Designing a nanobody against a Legionellales ester cyclase

Our target is an ester cyclase from Legionellales: MENLSLIKKYQNFVWDQKNSGVINDFFCEEAVIYTATKQTRSISEFKKVIESWFIGFPQLKLYWDDYICDGDKVVVRWHAQGRHDGDFLGFTPTYKNIDYSGVTIYQLAKDKIVKYWAFADMAHIKAQLIK

We start from this nanobody: QVQLVESGGALVQPGGSLRLSCAASGFTVSTSILRWYRQAPGKEREWVAGMGTDGSLKSYEDSVKGRFTISRDDARNTVYLQMNSLKPEDTAVYYCNVVLGREYWGQGTQVTVSS

Predicted structure:
């Protein structure tokens, strides 16, 4: 319950409210972070990854579909919708609505995220942006 | 009471320069993702530039790359769009935008590029 509550708070502040400035509050300083595109131990690099989504999709809406909690891990199945209103991974804005899905795995210790794995369906995203 | 107020729009000749300002209140620009859009007569509003909270993550629409620069002054809580080598097709109302739970827009500032 403590772990789930932390993850829901992180989701709400960072992804629902698009407040990338508070990411440090949820992650330990040396967290290992696997985003959809790269591995990093830098929270500042992770912040830039998150912000690139918000630049491309300023009204991005995440739906937190399923939570599986076991020990020090929380697994979240989610989907997302947004309009492509800014540059994203070199794609010029198409102004099209896209949707996609993914899974994020969190490992927690002492009220902090210590490992993070995000798996987004990048092929599905890119197919929608090419047209 | 989030507010965005654009200024600096003017009539300029092709090849000229302008700097647009977006004064923000009710939130801090250095912790927000700010962006510029524009809307030409009879056209849909289009994205022009965006900047992450780091200030180093900047992106631009292809037709303005190399000519426009987004920047900010954190002490003044203000975002700028420096527009150089202006072309008639840059004629539009320019808007700044932020999303903080919901979308906020300024009133816009008119830029007209005409000989």
């Amino acid at each position: 319950m403590e772990n789930l509550s932390l993850i829901k708070k992180y989701q709400n502040f960072v992804w629902d409210q698009k407040n990338s400035g508070v990411i440090n509050d949820f992650f330990c300083e040396e967290a290992v972070i696997y985003t959809a595109t790269k591995q990093t131990r830098s929270i500042s690099e992770f912040k830039k990854v998150i912000e690139s989504w918000f630049i491309g999709f300023p009204q991005l809406k995440l739906y937190w579909d399923d939570y599986i909690c076991d020990g020090d891990k929380v697994v979240v199945r989610w989907h997302a919708q947004g309009r492509h209103d800014g540059d994203f991974l070199g794609f010029t804005p198409t102004y099209k609505n896209i949707d996609y899905s993914g899974v994020t795995i969190y490992q927690l210790a002492k009220d902090k995220i210590v490992k993070y794995w995000a798996f987004a369906d990048m092929a599905h995203i890119k197919a929608q942006l090419i047209k | 009471q989030v507010q965005l107020v654009e200024s600096g729009g003017a009539l300029v000749q092709p090849g000229g320069s302008l700097r647009l300002s977006c004064a923000a209140s009710g939130f801090t620009v250095s912790t927000s993702i700010l962006r510029w859009y524009r809307q030409a007569p009879g056209k849909e509003r289009e994205w022009v530039a965006g900047m992450g909270t780091d200030g180093s993550l900047k992106s631009y629409e292809d037709s303005v790359k190399g000519r426009f620069t987004i920047s900010r002054d954190d002490a003044r809580n203000t975002v700028y769009l420096q527009m150089n080598s202006l072309k008639p097709e840059d004629t539009a109302v320019y808007y700044c935008n932020v999303v903080l739970g919901r979308e906020y827009w300024g009133q816009g500032t008119q830029v007209t590029v005409s000989s």

The structures here are computed, and every effect on binding is a prediction drawn from them.

We begin by changing the nanobody's isoleucine 33 to asparagine, in CDR1, and serine 56 to glycine, in CDR2. Binding-wise, this variant is predicted to be severely impaired. Ile33 rests against the target's Glu51 and Phe54, while Ser56 only grazes its Lys48. The variant finds no reliable placement. We might suspect the loss of a hydrophobic partner for Phe54, but we cannot separate the mutations. The starting design remains the running best.

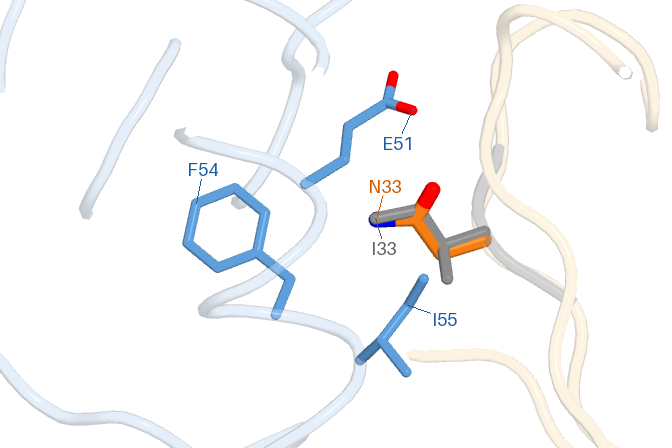
Isoleucine 33 to asparagine, overlaid on the earlier pose, with the old side chain gray, the new one orange, and target Glu51, Phe54 and Ile55 blue. Dashes in these pictures mark polar contacts in a single prediction; the text follows the consensus of the predictions, so the two can differ.

Now take glycine 101 to leucine, in CDR3. Relative to the running best, this makes the predicted interaction stronger. Glycine hardly reaches the target's Gln17, whereas leucine lies against it, probably burying surface that glycine leaves open. We keep Leu101.

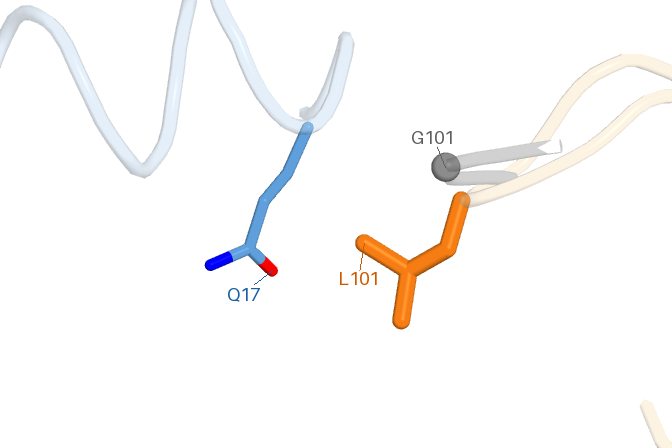
Glycine 101 to leucine, beside target Gln17.

Next come isoleucine 33 to valine and arginine 35 to valine, both in CDR1. Scoring the pair suggests essentially unchanged binding. Val33 still meets the target's Glu51 and Phe54 and adds Ile55. Val35 gives up arginine's hydrogen bond to the Phe54 backbone and most of its contact with target Pro58. Gains elsewhere, including a hydrogen bond from binder Tyr37 to target Asp85, may compensate. We keep neither mutation.

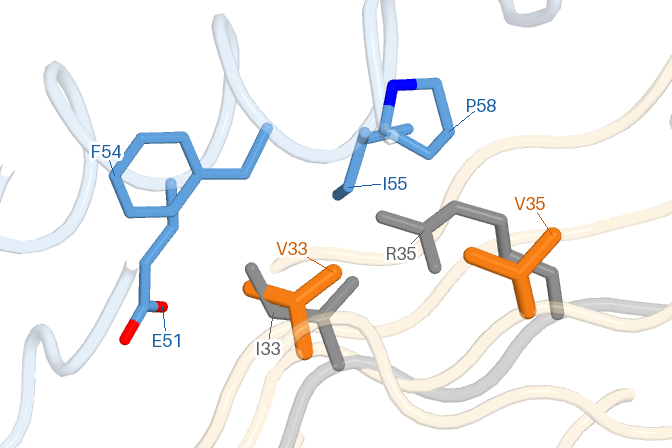
Isoleucine 33 and arginine 35 to valine, with target Glu51, Phe54, Ile55 and Pro58.

Introduce glutamate 103 to asparagine, in CDR3, and what you get is a steep decline in predicted binding. Glu103 touches and hydrogen-bonds to the target's Gln59. The shorter, neutral asparagine may be unable to hold that contact, though the modeled complex is too uncertain to tell. Glu103 stays.

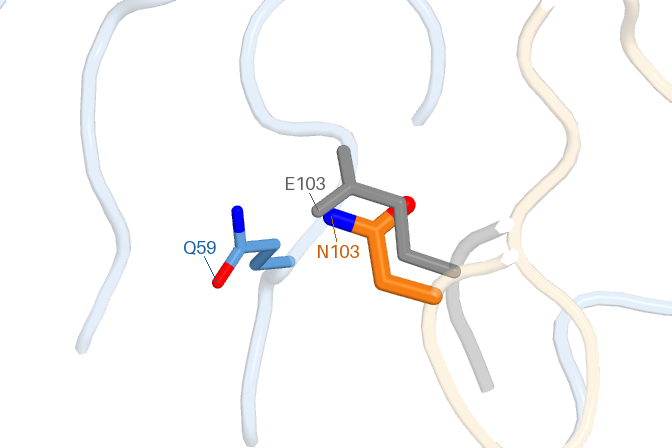
Glutamate 103 to asparagine, beside target Gln59.

What about leucine 101 to tyrosine? In predicted binding, this variant is badly impaired. Leucine sits against the target's Gln17, and with tyrosine no convincing complex emerges. Perhaps a rigid ring suits this spot less well than a branched chain. We stay with leucine.

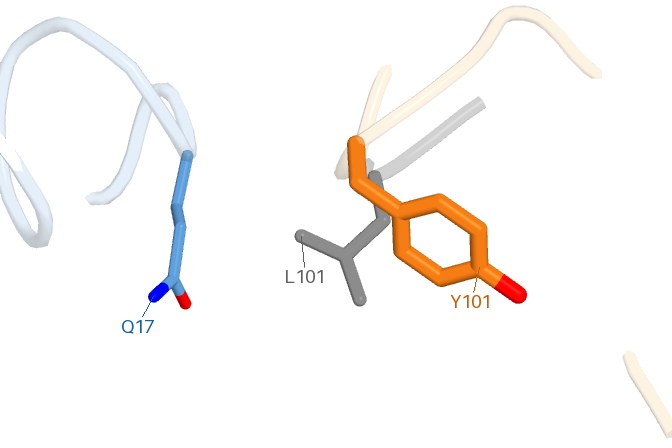
Leucine 101 to tyrosine, beside target Gln17.

Now we pair isoleucine 33 to valine with valine 99 to leucine, in CDR3. Against the running best, the computed interaction is far weaker. Val99 nestles against the target's Lys18 and Pro58, but the variant's placement is unresolved. Since we have seen Val33 preserve its packing, the larger leucine is the likelier cause. Both are set aside.

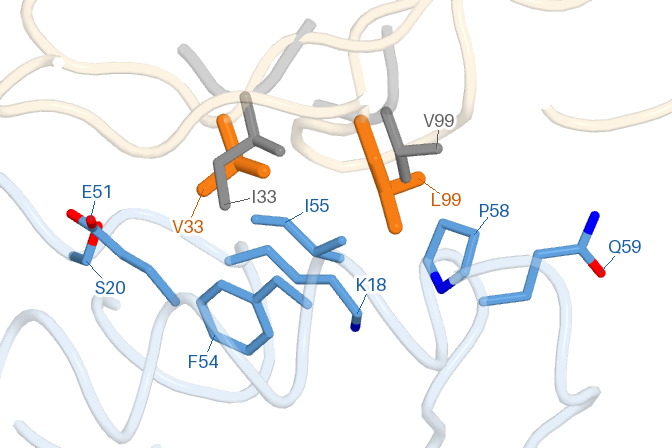
Isoleucine 33 to valine and valine 99 to leucine, with target residues including Lys18, Glu51, Phe54 and Pro58.

Over in CDR2, we have aspartate 54 to glutamine and serine 59 to proline. Scoring them suggests better binding. Asp54 only brushes the target's Lys48, while the longer glutamine reaches its Ser44 and Lys47, hydrogen-bonding to Ser44's side chain and backbone. Pro59 retains serine's contact with target Asp87 and adds hydrophobic Ile55. Either mutation could be responsible, and both go forward.

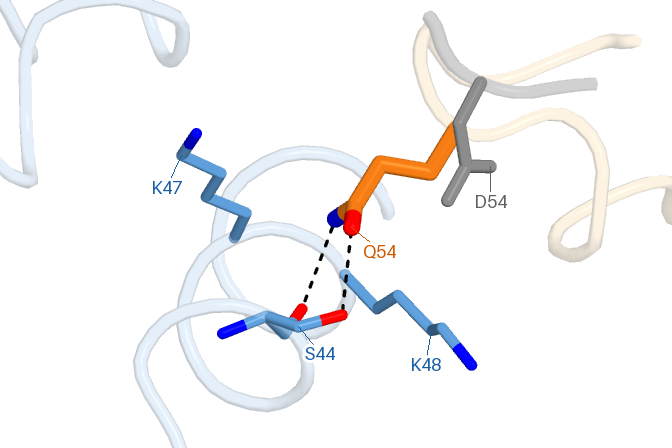
Aspartate 54 to glutamine, with target Ser44, Lys47 and Lys48.

Change proline 59 to tryptophan, and you get a large drop in expected binding. Tryptophan keeps the target's Ile55 and Asp87 as neighbors and spreads onto Glu51 and Ser52. But binder Tyr37 and Ser56 lose their hydrogen bonds to the target's Asp85 backbone and Lys48, respectively, so the bulky ring may disturb the surrounding fit. Proline remains.

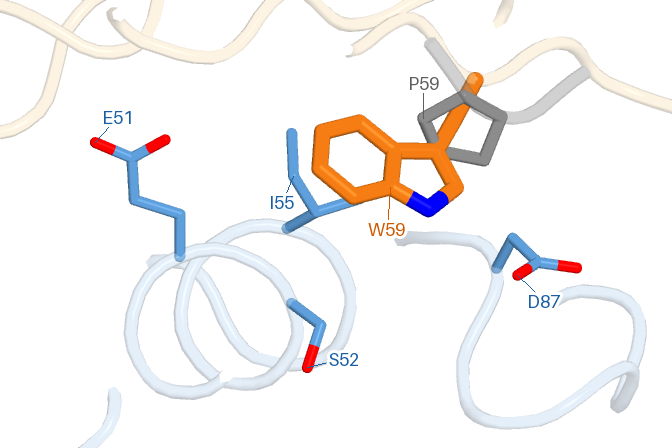
Proline 59 to tryptophan, with target Glu51, Ser52, Ile55 and Asp87.

The next design combines serine 32 to arginine, in CDR1, with glutamine 54 back to aspartate. Binding-wise, it is predicted to be improved. Ser32 has no consistent partner, but arginine reaches across to hydrogen-bond with the backbone of target Gln17 and Lys18 and lean on Asn19. Asp54 surrenders the contacts with target Ser44 and Lys47, while binder Thr53 regains a hydrogen bond to that lysine. Arginine's grip on the loop plausibly helps, although its effect is not isolated. This becomes the running best.

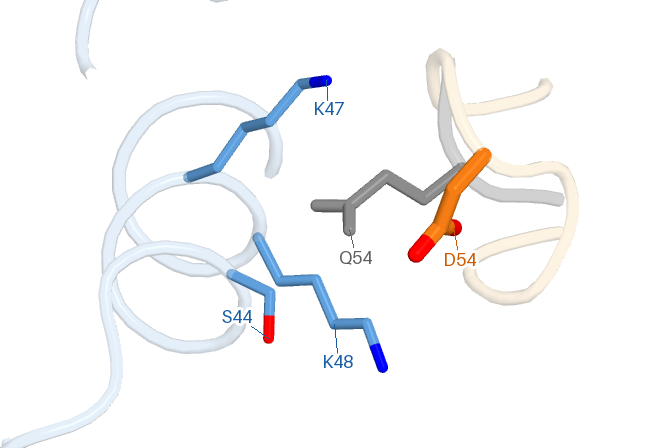
Glutamine 54 to aspartate, with target Ser44, Lys47 and Lys48.

Consider arginine 35 to tyrosine with valine 99 to asparagine. Relative to the running best, these make the modeled interaction weaker. Tyr35 preserves the hydrogen bond to the target's Phe54 backbone, and Asn99 adds one to its Pro58 backbone. Binder Arg32 loses its bond to target Lys18, but the contacts do not clearly explain the decline. We leave this pair behind.

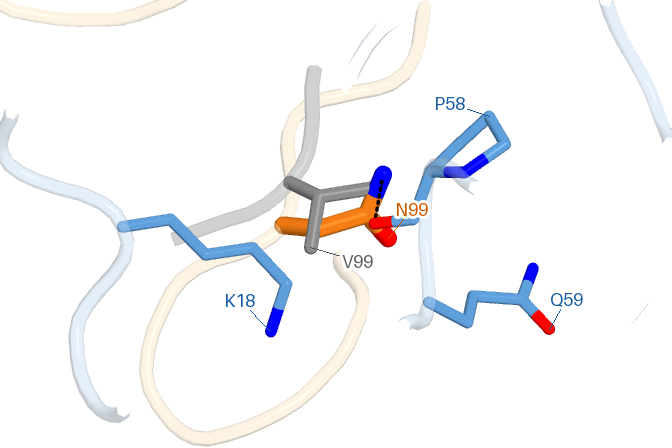
Valine 99 to asparagine, with target Lys18, Pro58 and Gln59.

Then we try valine 99 to leucine with leucine 101 to glycine. Scoring suggests much poorer binding. The old side chains cover the target's Lys18, Pro58 and Gln17, and the variant has no dependable binding arrangement. It undoes an earlier gain at 101, and Leu99 may again fit poorly. Neither is kept.

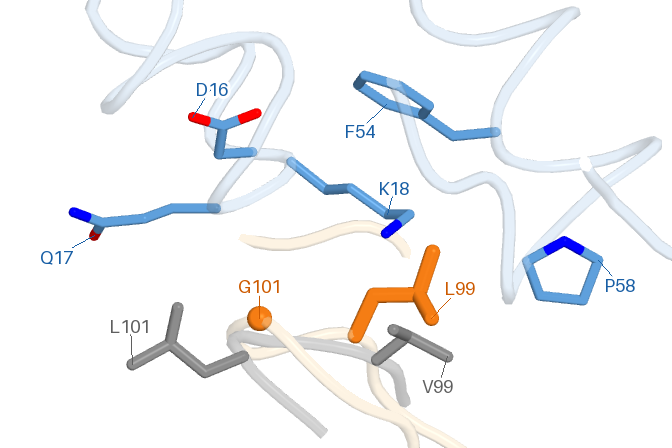
Valine 99 to leucine and leucine 101 to glycine, with target residues including Gln17, Lys18 and Pro58.

Put serine 56 to methionine together with leucine 101 to tyrosine, and predicted binding falls sharply. Methionine loses serine's hydrogen bond to target Lys48 and finds no lasting replacement, while binder Asp54 comes close to the similarly charged target Glu51. Tyr101 still contacts target Gln17, so losing that contact is not a general explanation for tyrosine's poor showing. The running best stands.

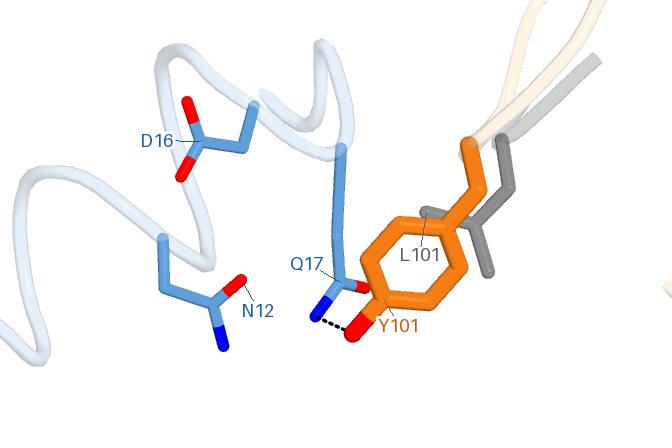
Leucine 101 to tyrosine, with target Asn12, Asp16 and Gln17.

Now isoleucine 33 to valine comes with arginine 35 to tyrosine. For binding, the prediction is an improvement. Val33 retains isoleucine's contacts with the target's Glu51, Phe54 and Ile55. Tyr35 preserves arginine's backbone hydrogen bond and its contact with target Pro58, and also presses against Phe54. Each mutation has appeared before without a gain, so perhaps the smaller valine helps accommodate the ring. We carry both forward.

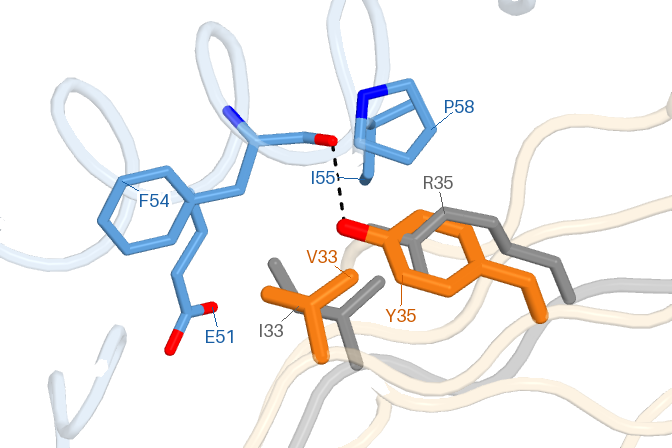
Isoleucine 33 to valine and arginine 35 to tyrosine, with target Glu51, Phe54, Ile55 and Pro58.

We turn to proline 59 to serine with valine 99 to asparagine. Compared with the running best, the predicted interaction is stronger. Ser59 stays against target Ile55 and hydrogen-bonds to Asp87; Asn99 stays against target Pro58 and hydrogen-bonds to its backbone. Both supply a donor that the old side chain lacks, which may explain the gain. Remember, though, that Asn99 also appears in a less favorable design, so context seems to matter. We keep both.

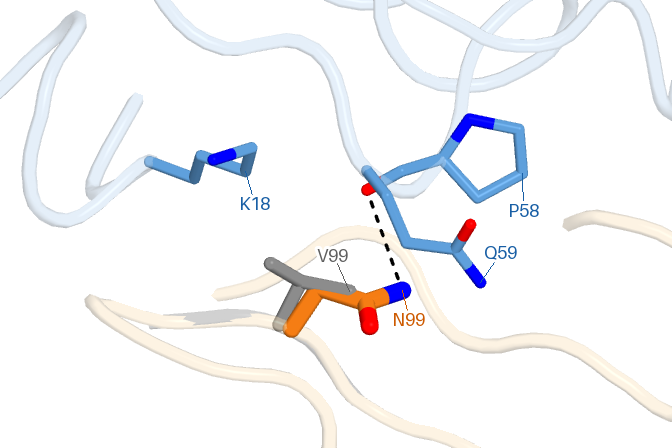
Valine 99 to asparagine, shown with target Lys18, Pro58 and Gln59.

Take arginine 32 to glycine with asparagine 97 to aspartate, in CDR3. Scoring this design suggests far poorer binding. Glycine removes the side chain that holds the target's Gln17, Lys18 and Asn19, and aspartate puts a charge where Asn97 just skims target Pro58. Either could hurt, and there is no trustworthy complex to inspect. We discard both.

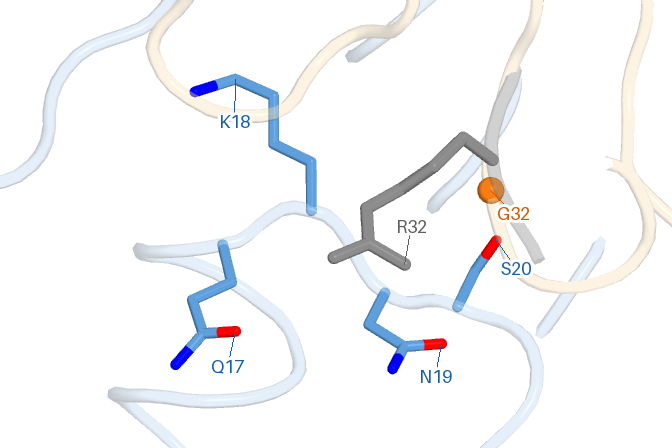
Arginine 32 to glycine, with target Gln17, Lys18, Asn19 and Ser20.

That leaves our overall best, which differs from the start by Arg32, Val33, Tyr35, Asn99 and Leu101. It is predicted to bind far better than the starting nanobody, with a confidently modeled interface.

Here is its sequence: QVQLVESGGALVQPGGSLRLSCAASGFTVSTRVLYWYRQAPGKEREWVAGMGTDGSLKSYEDSVKGRFTISRDDARNTVYLQMNSLKPEDTAVYYCNVNLLREYWGQGTQVTVSS

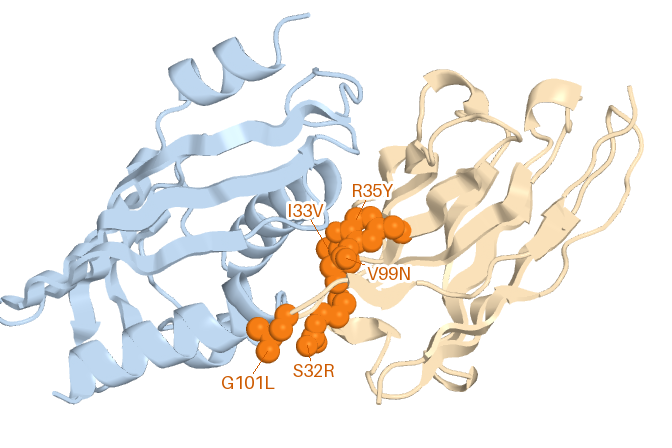
The whole final complex, with the target pale blue, the binder pale orange, and side chains that differ from the start as orange spheres.

So what does this target want? Around its Phe54 and Pro58, the predictions favor a compact hydrophobic residue at binder position 33 paired with a hydrogen-bonding aromatic at 35. They favor a small amide at 99 alongside serine at 59, bonding to the target's Pro58 backbone and Asp87. Along the target's Asp16 to Asn19 stretch, they favor a long hydrogen-bond donor at 32 and leucine at 101.

The favored design also retains framework Trp47 against the target's Asp85 to Asp87 loop, Thr53, Ser56 and Leu57 along the target helix bearing Lys48 and Glu51, and Glu103 against target Gln59.

The predictions argue against tryptophan at binder position 59, tyrosine at 101 and asparagine at 103. More tentatively, since these appear only in pairs, they disfavor glycine at 32, asparagine at 33, replacing Ser56, aspartate at 97 and leucine at 99. Extra bulk or extra contact is not enough in these models: a side chain has to suit its neighbors too.